Side-chain choices for a nanobody against a PaaI family thioesterase

The target is a PaaI family thioesterase from Syntrophomonadaceae. The site consists mostly of beta strands, together with nearby loops and the start of the chain.

Target sequence: MNSGVNEKLFVLIRDSISKTPFYNLLGLTLNELGPGFAEIGIVTRPEHTNPLGLIHGGVYMAMADAAMGNAVRSLGVKAVTVECSTSLIAASGLNEKMVAQGKVLKAGKSLFFVEASLFCGDKLIAHSKGTFYKAGDIDI

Starting nanobody: QLQLVESGGGLVQAGGSLRLSCTASGSTGSMGWFRQGPGKEREFVAVISRNGFFIYYVDSVKGRFTISRDNAKNTLYLQMNSLKSEDTAVYYCAARDYSAPPDVYWGKGTRVTVSS

Structure prediction before any mutation:
């Protein structure tokens, strides 16, 4: 869903996410993009599990980074992750829909401060904060 | 398949107010309003996430329009104050579901005419 982003930028971001090898490896999808906002989705699979059979903490962290990074990209910015700090609040099971919602808190000249909240249904399962560095503008 | 029904459109004088409603047939993720003016393409107006965590307005309506939702009633609202002739349009409700990737569903629209 495009929730207020320039249409050419939205298509560029959506298509780039669908072609990103790491996102395809995990099964990440773009659910929604708005100015300074992104929602990333996954359906959990056995390949996402840790040795205890729980969803691997790395999956939560990857979803948070993707949601926050794409929230920055929605403002027309090429960005690289400087810091991503994630609190893992609750476990999630297999064959469940998880979402990560990223929101830009502050858009500086060089640094972007971002947060993400992860949900399974209405249940908060993780929270993240991040800092991103502006590597350039996205050409559209 | 998710269905959306808008209501509350009509004729109003400039400076007046209208409240649009949109009822969904089931639970949704984000919901939003779009509009299509005469001879124009459909444009974004406002969006609200399911928990109200993200709300965004197009610049032309900031401070005049308020989006809200009642999840218990599956209903989206748009309070439109200080209406201008350029707000004349067909207003469309949009919602996404919980599929992966989520589908986007559209209402049939409700007409708003602002007379000077």
């Amino acid at each position: 869903m495009n929730s207020g982003v320039n249409e050419k930028l939205f298509v560029l971001i959506r298509d780039s996410i669908s072609k990103t090898p790491f996102y395809n490896l995990l099964g990440l999808t773009l659910n929604e993009l708005g100015p300074g906002f992104a929602e990333i989705g996954i359906v959990t699979r056995p390949e996402h599990t840790n040795p205890l059979g729980l969803i691997h903490g790395g999956v939560y962290m990857a979803m948070a980074d993707a949601a926050m990074g794409n929230a920055v990209r929605s403002l027309g910015v090429k960005a690289v992750t400087v810091e991503c700090s994630t609190s893992l609040i609750a476990a999630s099971g297999l064959n469940e829909k998880m979402v990560a919602q990223g929101k830009v808190l502050k858009a500086g000249k060089s640094l972007f401060f971002v947060e993400a909240s992860l949900f399974c249904g209405d249940k908060l399962i993780a929270h993240s904060k991040g800092t991103f560095y502006k590597a350039g503008d996205i050409d559209i | 398949q998710l269905q959306l029904v808008e209501s509350g459109g009509g004729l109003v004088q400039a400076g007046g107010s209208l409240r649009l409603s949109c009822t969904a047939s089931g639970s949704t993720g984000s919901m939003g309003w779009f509009r299509q003016g005469p001879g124009k393409e459909r444009e974004f107006v406002a969006v609200i996430s399911r928990n109200g965590f993200f709300i965004y307005y197009v610049d032309s309506v900031k401070g005049r329009f308020t989006i809200s939702r009642d999840n218990a009633k599956n209903t989206l609202y748009l309070q439109m104050n200080s209406l201008k002739s350029e707000d004349t349009a067909v207003y469309y409700c949009a919602a996404r579901d919980y599929s992966a990737p989520p589908d986007v569903y559209w209402g049939k629209g409700t007409r708003v005419t602002v007379s000077s």

Residues are numbered sequentially along each chain, not by an antibody scheme. All structures and binding effects here come from computation, not experiment. Each variant is made from and compared with the template, the best design so far. Mutations are always in the binder.

Binder G32 lies just within reach of target M1. What does G32I do?

Result: Predicted binding is reduced, and the variant cannot be placed on the target with confidence. A branched side chain may not fit where glycine had none.

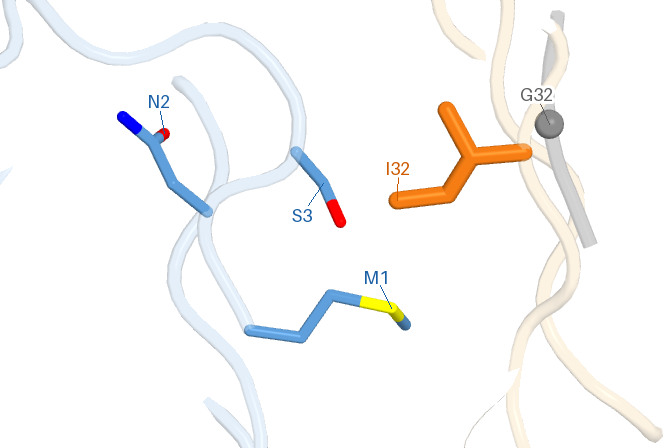
G32I near target M1, N2 and S3, with the old side chain gray, the new one orange and target residues blue. Only one of the repeated predictions is pictured each time, with dashes for its possible hydrogen bonds; only those that persist from model to model count as bonds in the text.

Binder A94 also grazes target M1. How does A94W compare?

Result: It ranks lower, with no reliable model of the complex. The bulky tryptophan may crowd the target's N-terminus or the nanobody's own residues.

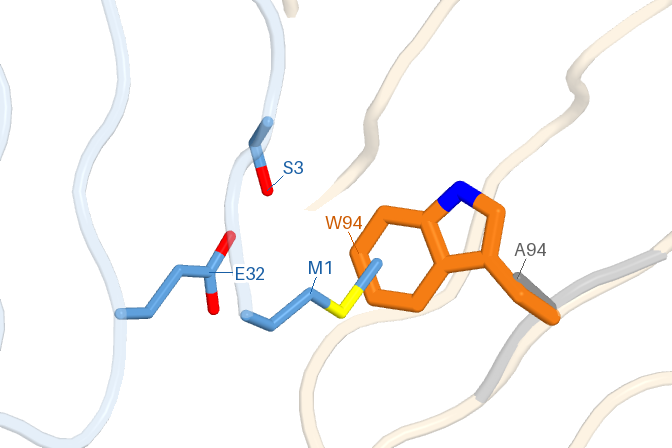
A94W, laid onto the template's pose, with target M1, S3 and E32.

Binder V47 rests against target S3, and binder Y56 against target P35. What follows from V47H/Y56L?

Result: Predicted binding is reduced, and the binding mode becomes uncertain. Either the larger, more polar histidine or the loss of the tyrosine ring could be responsible.

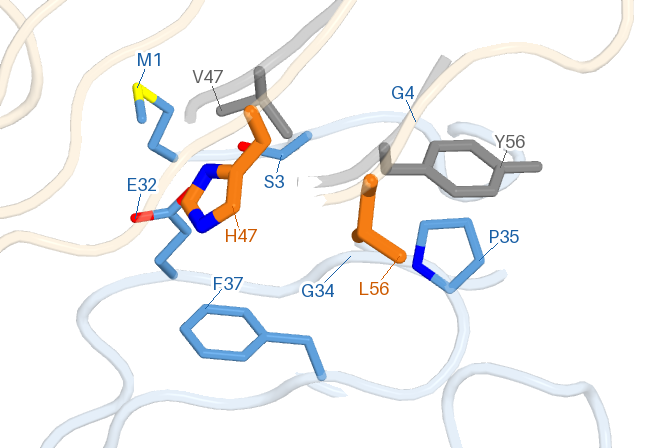
V47H/Y56L with target S3, G4 and P35.

The ring of binder F54 lies against target G34 and F37. What happens when F54Y adds a hydroxyl?

Result: Predicted binding is improved, and this variant becomes the template. Y54 keeps the ring contacts and hydrogen-bonds to the backbone of target P35. The gain probably comes from adding a polar anchor without giving up packing.

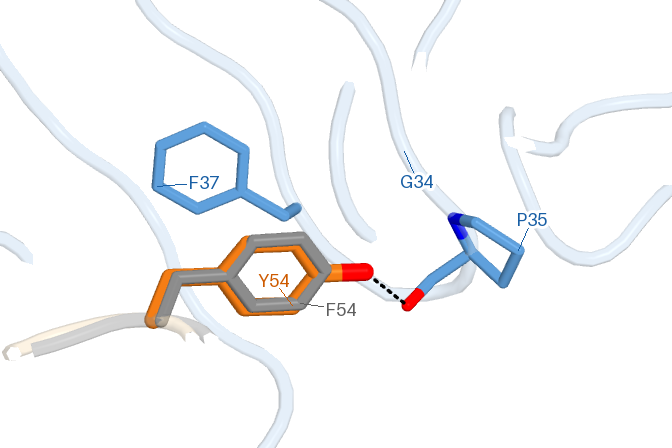
F54Y beside target G34, P35 and F37.

Binder F53 contacts target K103 and E115, with a backbone hydrogen bond to K103. Binder R96 touches target M1, N31 and E32 and forms salt bridges with E32 and E39. How does F53R/R96Y fare?

Result: The pair ranks lower and yields no dependable pose. Arginine at 53 may be repelled by target K103, but its effect cannot be separated from that of tyrosine at 96.

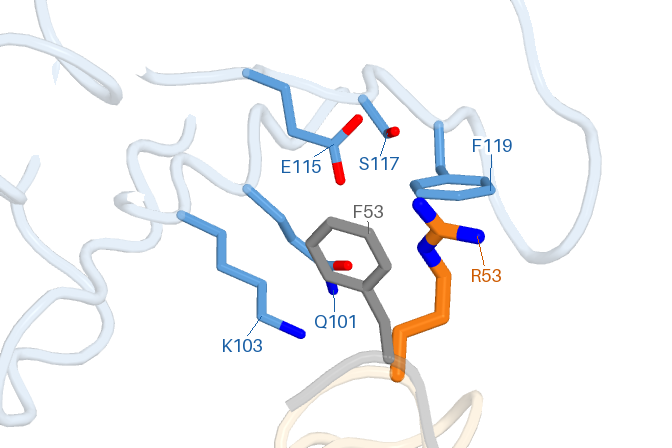
F53R with target Q101, K103 and E115.

Binder Y54 meets target G34, F37 and the P35 backbone, while binder V104 touches target M1. What does Y54T/V104F do?

Result: Predicted binding is greatly reduced, and the modelled complex is unreliable. Threonine is probably too short to replace tyrosine's contacts, though the ring at 104 could also contribute.

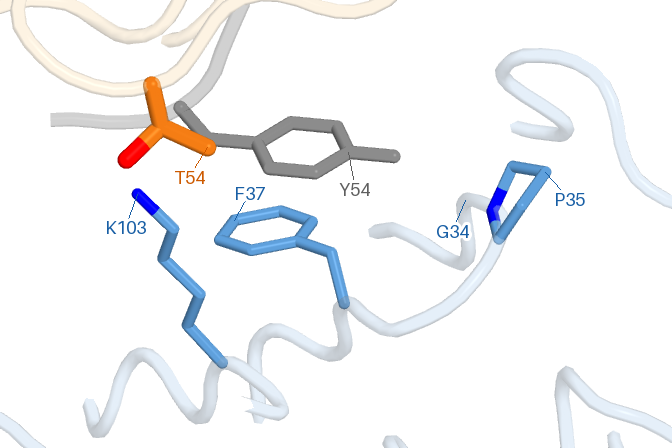
Y54T, laid onto the template's pose, with target G34, P35, F37 and K103.

Binder S30 hydrogen-bonds to target E32. What is the effect of S30T, which adds a methyl group?

Result: Predicted binding is reduced. T30 retains the bond and also packs against E32. Elsewhere, binder P102 loses contact with target N31, and binder Y98 trades its backbone bond to target K97 for contacts with target G121. These changes do not clearly explain the loss.

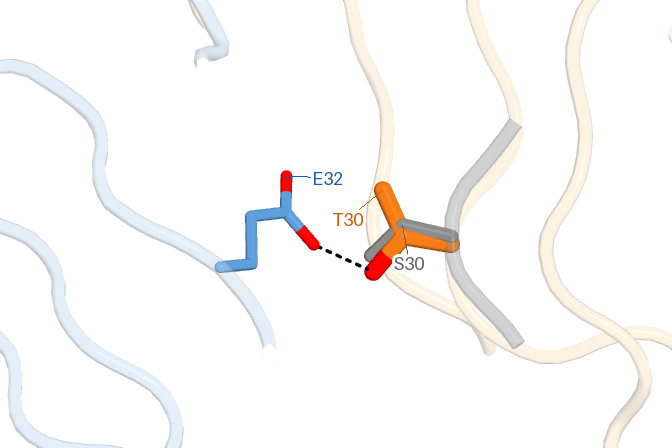
S30T beside target E32.

Binder R96 lies along target M1, N31 and E32, pairing its charge with E32 and E39. What does the shorter, neutral side chain of R96N do?

Result: The variant ranks higher and becomes the template. N96 keeps only the M1 contact, so the contacts alone do not explain the gain. Perhaps the salt bridges fail to repay the cost of immobilizing arginine and stripping water from the charged groups.

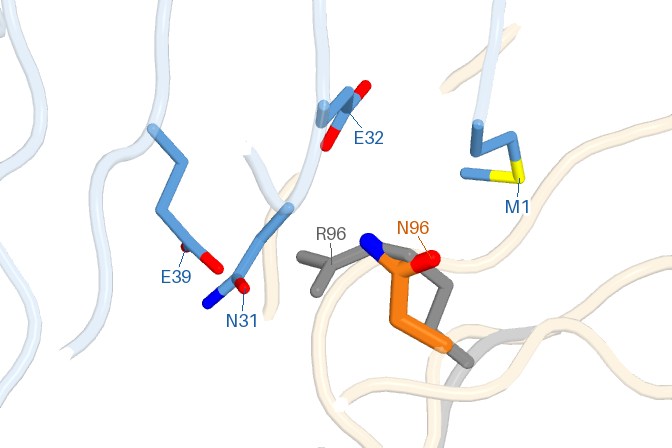
R96N with target M1, N31, E32 and E39.

Binder V47 still sits against target S3. Where does V47Y rank?

Result: Far lower, and no trustworthy pose emerges. The space beside the target's N-terminal segment may be too tight for a ring, which would also fit the variant containing V47H.

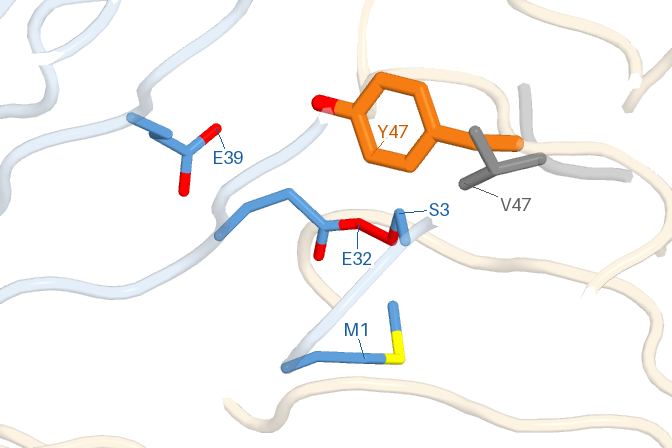
V47Y with target M1, S3, E32 and E39.

Binder A100 brushes target V43 and K97, while binder V104 contacts target M1. What comes of A100Q/V104M?

Result: Predicted binding is improved, and both mutations enter the template. Q100 hydrogen-bonds to target T29 and N31 and fits against G41, I42, V43 and K97. Binder M104 keeps the M1 contact, and binder N51 now meets target F119. Glutamine appears to reach strand residues that alanine cannot, although each mutation's share is unknown.

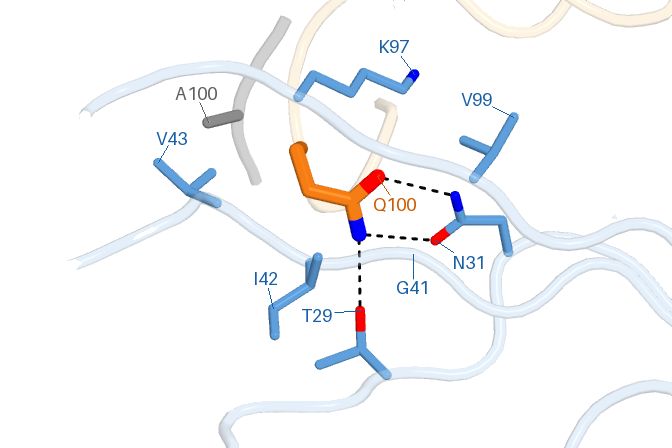
A100Q with target T29, N31, G41, I42, V43 and K97.

Binder S49 grazes target Q101, and binder Y98 lies against target G121, hydrogen-bonding to its backbone. How does S49T/Y98L compare?

Result: It ranks higher and becomes the template. T49 meets target F37, while L98 gives up G121 and makes a backbone hydrogen bond with target K97. Binder Y54 gains contact with target K103, and binder N51 leaves target F119. The loops may sit better on the strands, but neither mutation can be credited alone.

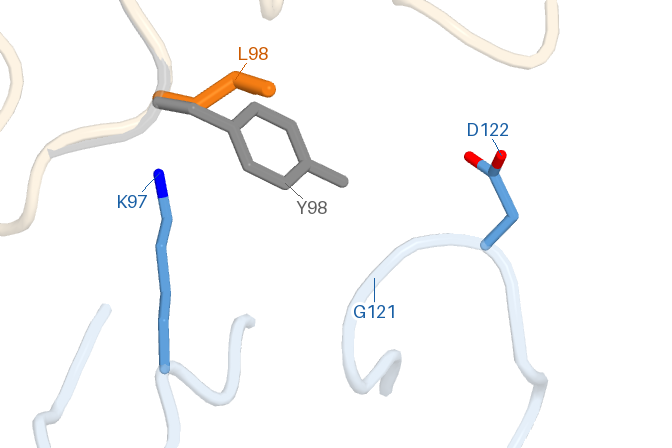
Y98L with target K97, G121 and D122.

Binder F53 now contacts target F37, Q101, K103 and E115, keeping its backbone bond to K103. Binder A95 lightly touches target M1. What follows from F53R/A95I?

Result: Predicted binding is sharply reduced, leaving the nanobody's placement in doubt. Both variants containing F53R lose ground, suggesting that this patch prefers a ring to a positive charge, though each carries a second mutation.

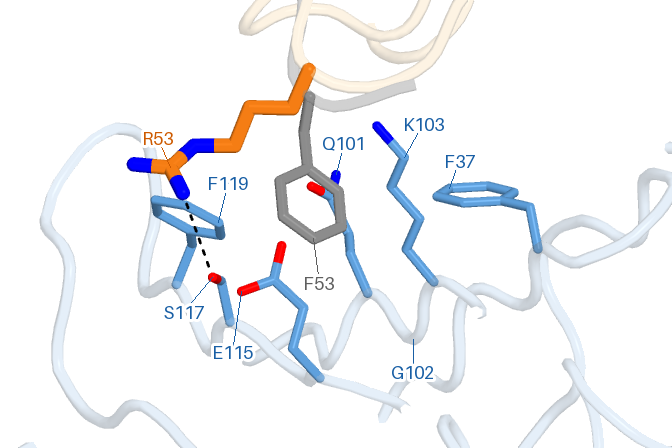
F53R with target F37, Q101, K103 and E115.

Binder R50 forms a salt bridge with target D122, and binder Y56 rests on target P35. What does R50K/Y56M do?

Result: The variant ranks far lower. K50 scarcely reaches D122, and M56 only skims P35. Binder N51 gains a hydrogen bond to target Q101, but binder F53 and S99 lose their backbone bonds to the target, and binder Y54 leaves target G34. Keeping charge and hydrophobicity seems insufficient without the flat shape of the guanidinium group, the ring or both.

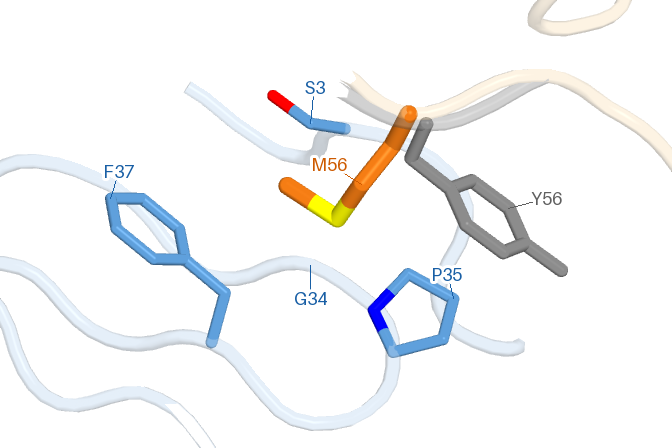
Y56M with target S3, G34, P35 and F37.

Binder N96 touches target M1, and binder P102 lies against target N31. How does N96R/P102H fare?

Result: Predicted binding is greatly reduced. R96 regains salt bridges with target E32 and E39, H102 hydrogen-bonds to target T29, and binder P101 meets target N31. However, binder Q100 loses both hydrogen bonds, and binder L98 loses its backbone bond to target K97. The new contacts may displace more useful ones, consistent with the earlier preference for asparagine at 96.

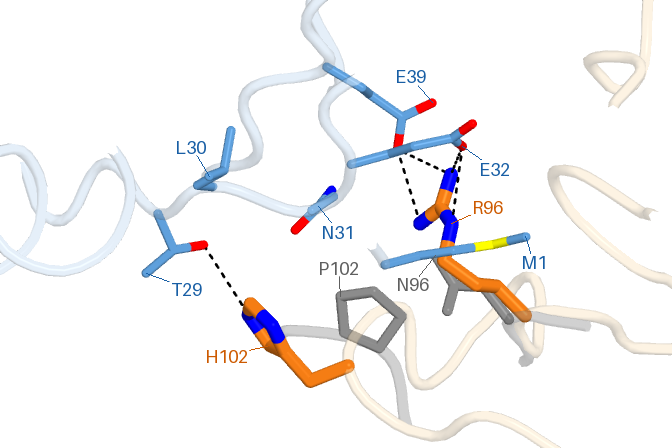
N96R/P102H with target M1, T29, N31, E32 and E39.

Binder T49 sits against target F37. What is the effect of T49Y?

Result: It ranks far lower, even though Y49 contacts target E32, F37 and Q101, and both Y49 and binder N96 hydrogen-bond to E32. Binder F53 loses target E115, and binder Y54 loses target G34. The added bulk may pry these neighboring rings out of place.

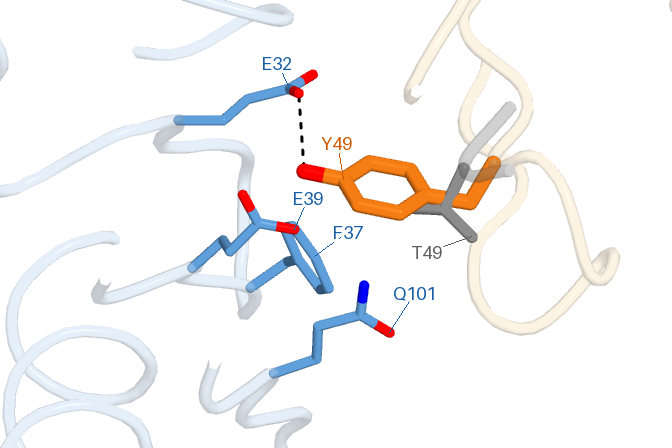
T49Y with target E32, F37, E39 and Q101.

Binder Y54 lies against target G34, F37 and K103 and bonds to the P35 backbone. Binder P101 brushes target T29 and N31. What comes of Y54M/P101T?

Result: Predicted binding is much reduced, with no convincing pose. Methionine lacks both the ring and the hydroxyl of tyrosine, and replacing proline may loosen its loop. Either could account for the loss.

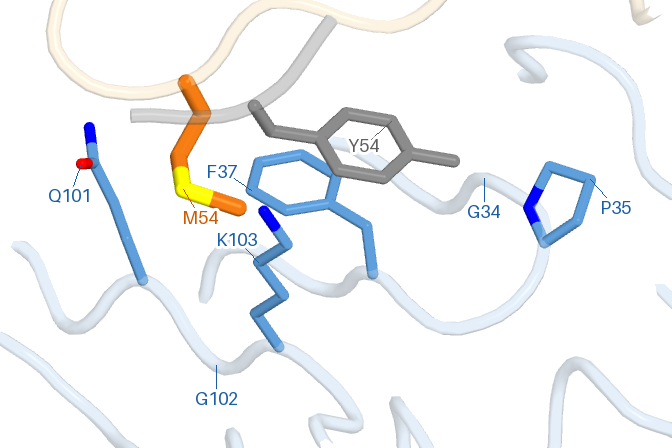
Y54M with target G34, P35, F37 and K103.

Binder Q100 hydrogen-bonds to target T29 and N31 and contacts G41, I42, V43 and K97. Where does Q100D rank?

Result: Lower. D100 still touches I42, V43 and K97 but loses G41 and both hydrogen bonds. Aspartate is shorter and its charged side chain cannot donate a hydrogen bond, so glutamine's reach and amide probably matter.

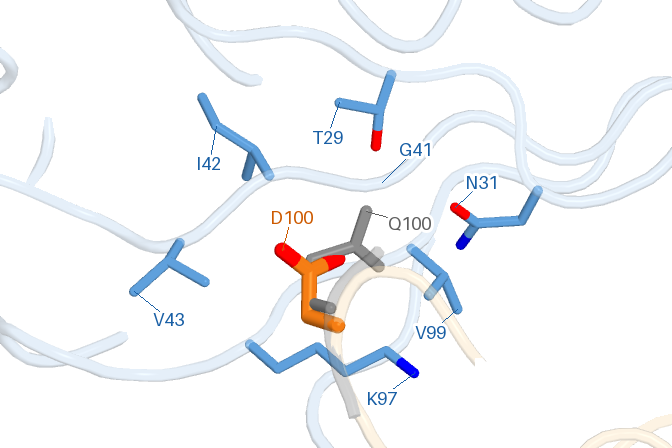
Q100D with target T29, N31, G41, I42, V43 and K97.

Binder Y56 rests on target P35, and binder A95 grazes target M1. What does Y56L/A95V do?

Result: Predicted binding is greatly reduced, although both new residues keep those contacts. Binder N51 gains target F119, while binder F53 loses target F37 and binder Y54 loses target G34. Either mutation may shift these rings indirectly, but the size of the loss is not well explained.

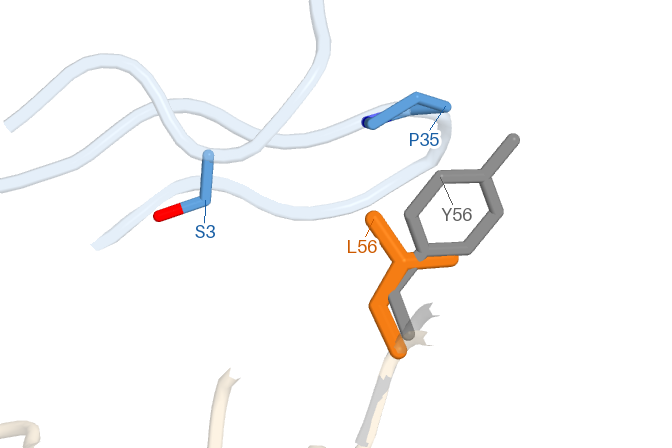
Y56L with target S3 and P35.

The best design carries S49T/F54Y/R96N/Y98L/A100Q/V104M. It ranks far higher than the starting nanobody, and its interface is predicted with confidence.

Final nanobody: QLQLVESGGGLVQAGGSLRLSCTASGSTGSMGWFRQGPGKEREFVAVITRNGFYIYYVDSVKGRFTISRDNAKNTLYLQMNSLKSEDTAVYYCAANDLSQPPDMYWGKGTRVTVSS

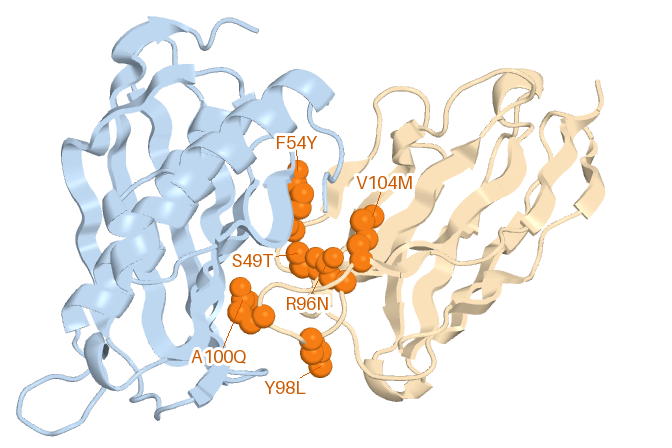
The final complex, with the target pale blue, the binder pale orange and side chains that differ from the start as orange spheres.

Against this target, the predictions favor an aromatic group at binder F53, Y54 and Y56, covering target G34, P35, F37 and K103, with the hydroxyl at 54 bonding to the P35 backbone. They also favor a long, neutral amide at binder 100 to reach target T29 and N31, beside backbone bonds from binder 98 and 99 to target K97. Binder S30 bonds to target E32, and binder R50 pairs with target D122. The support for binder R50, F53 and Y56 comes only from paired mutations.

Around these anchors, the predictions favor modest side chains in the binder: glycine at 32, valine at 47, threonine at 49, alanine at 94 and asparagine at 96. They disfavor added bulk at those positions, threonine at 30 and aspartate at 100. Extra salt bridges or hydrogen bonds do not ensure better predicted binding, especially when existing contacts are lost in exchange.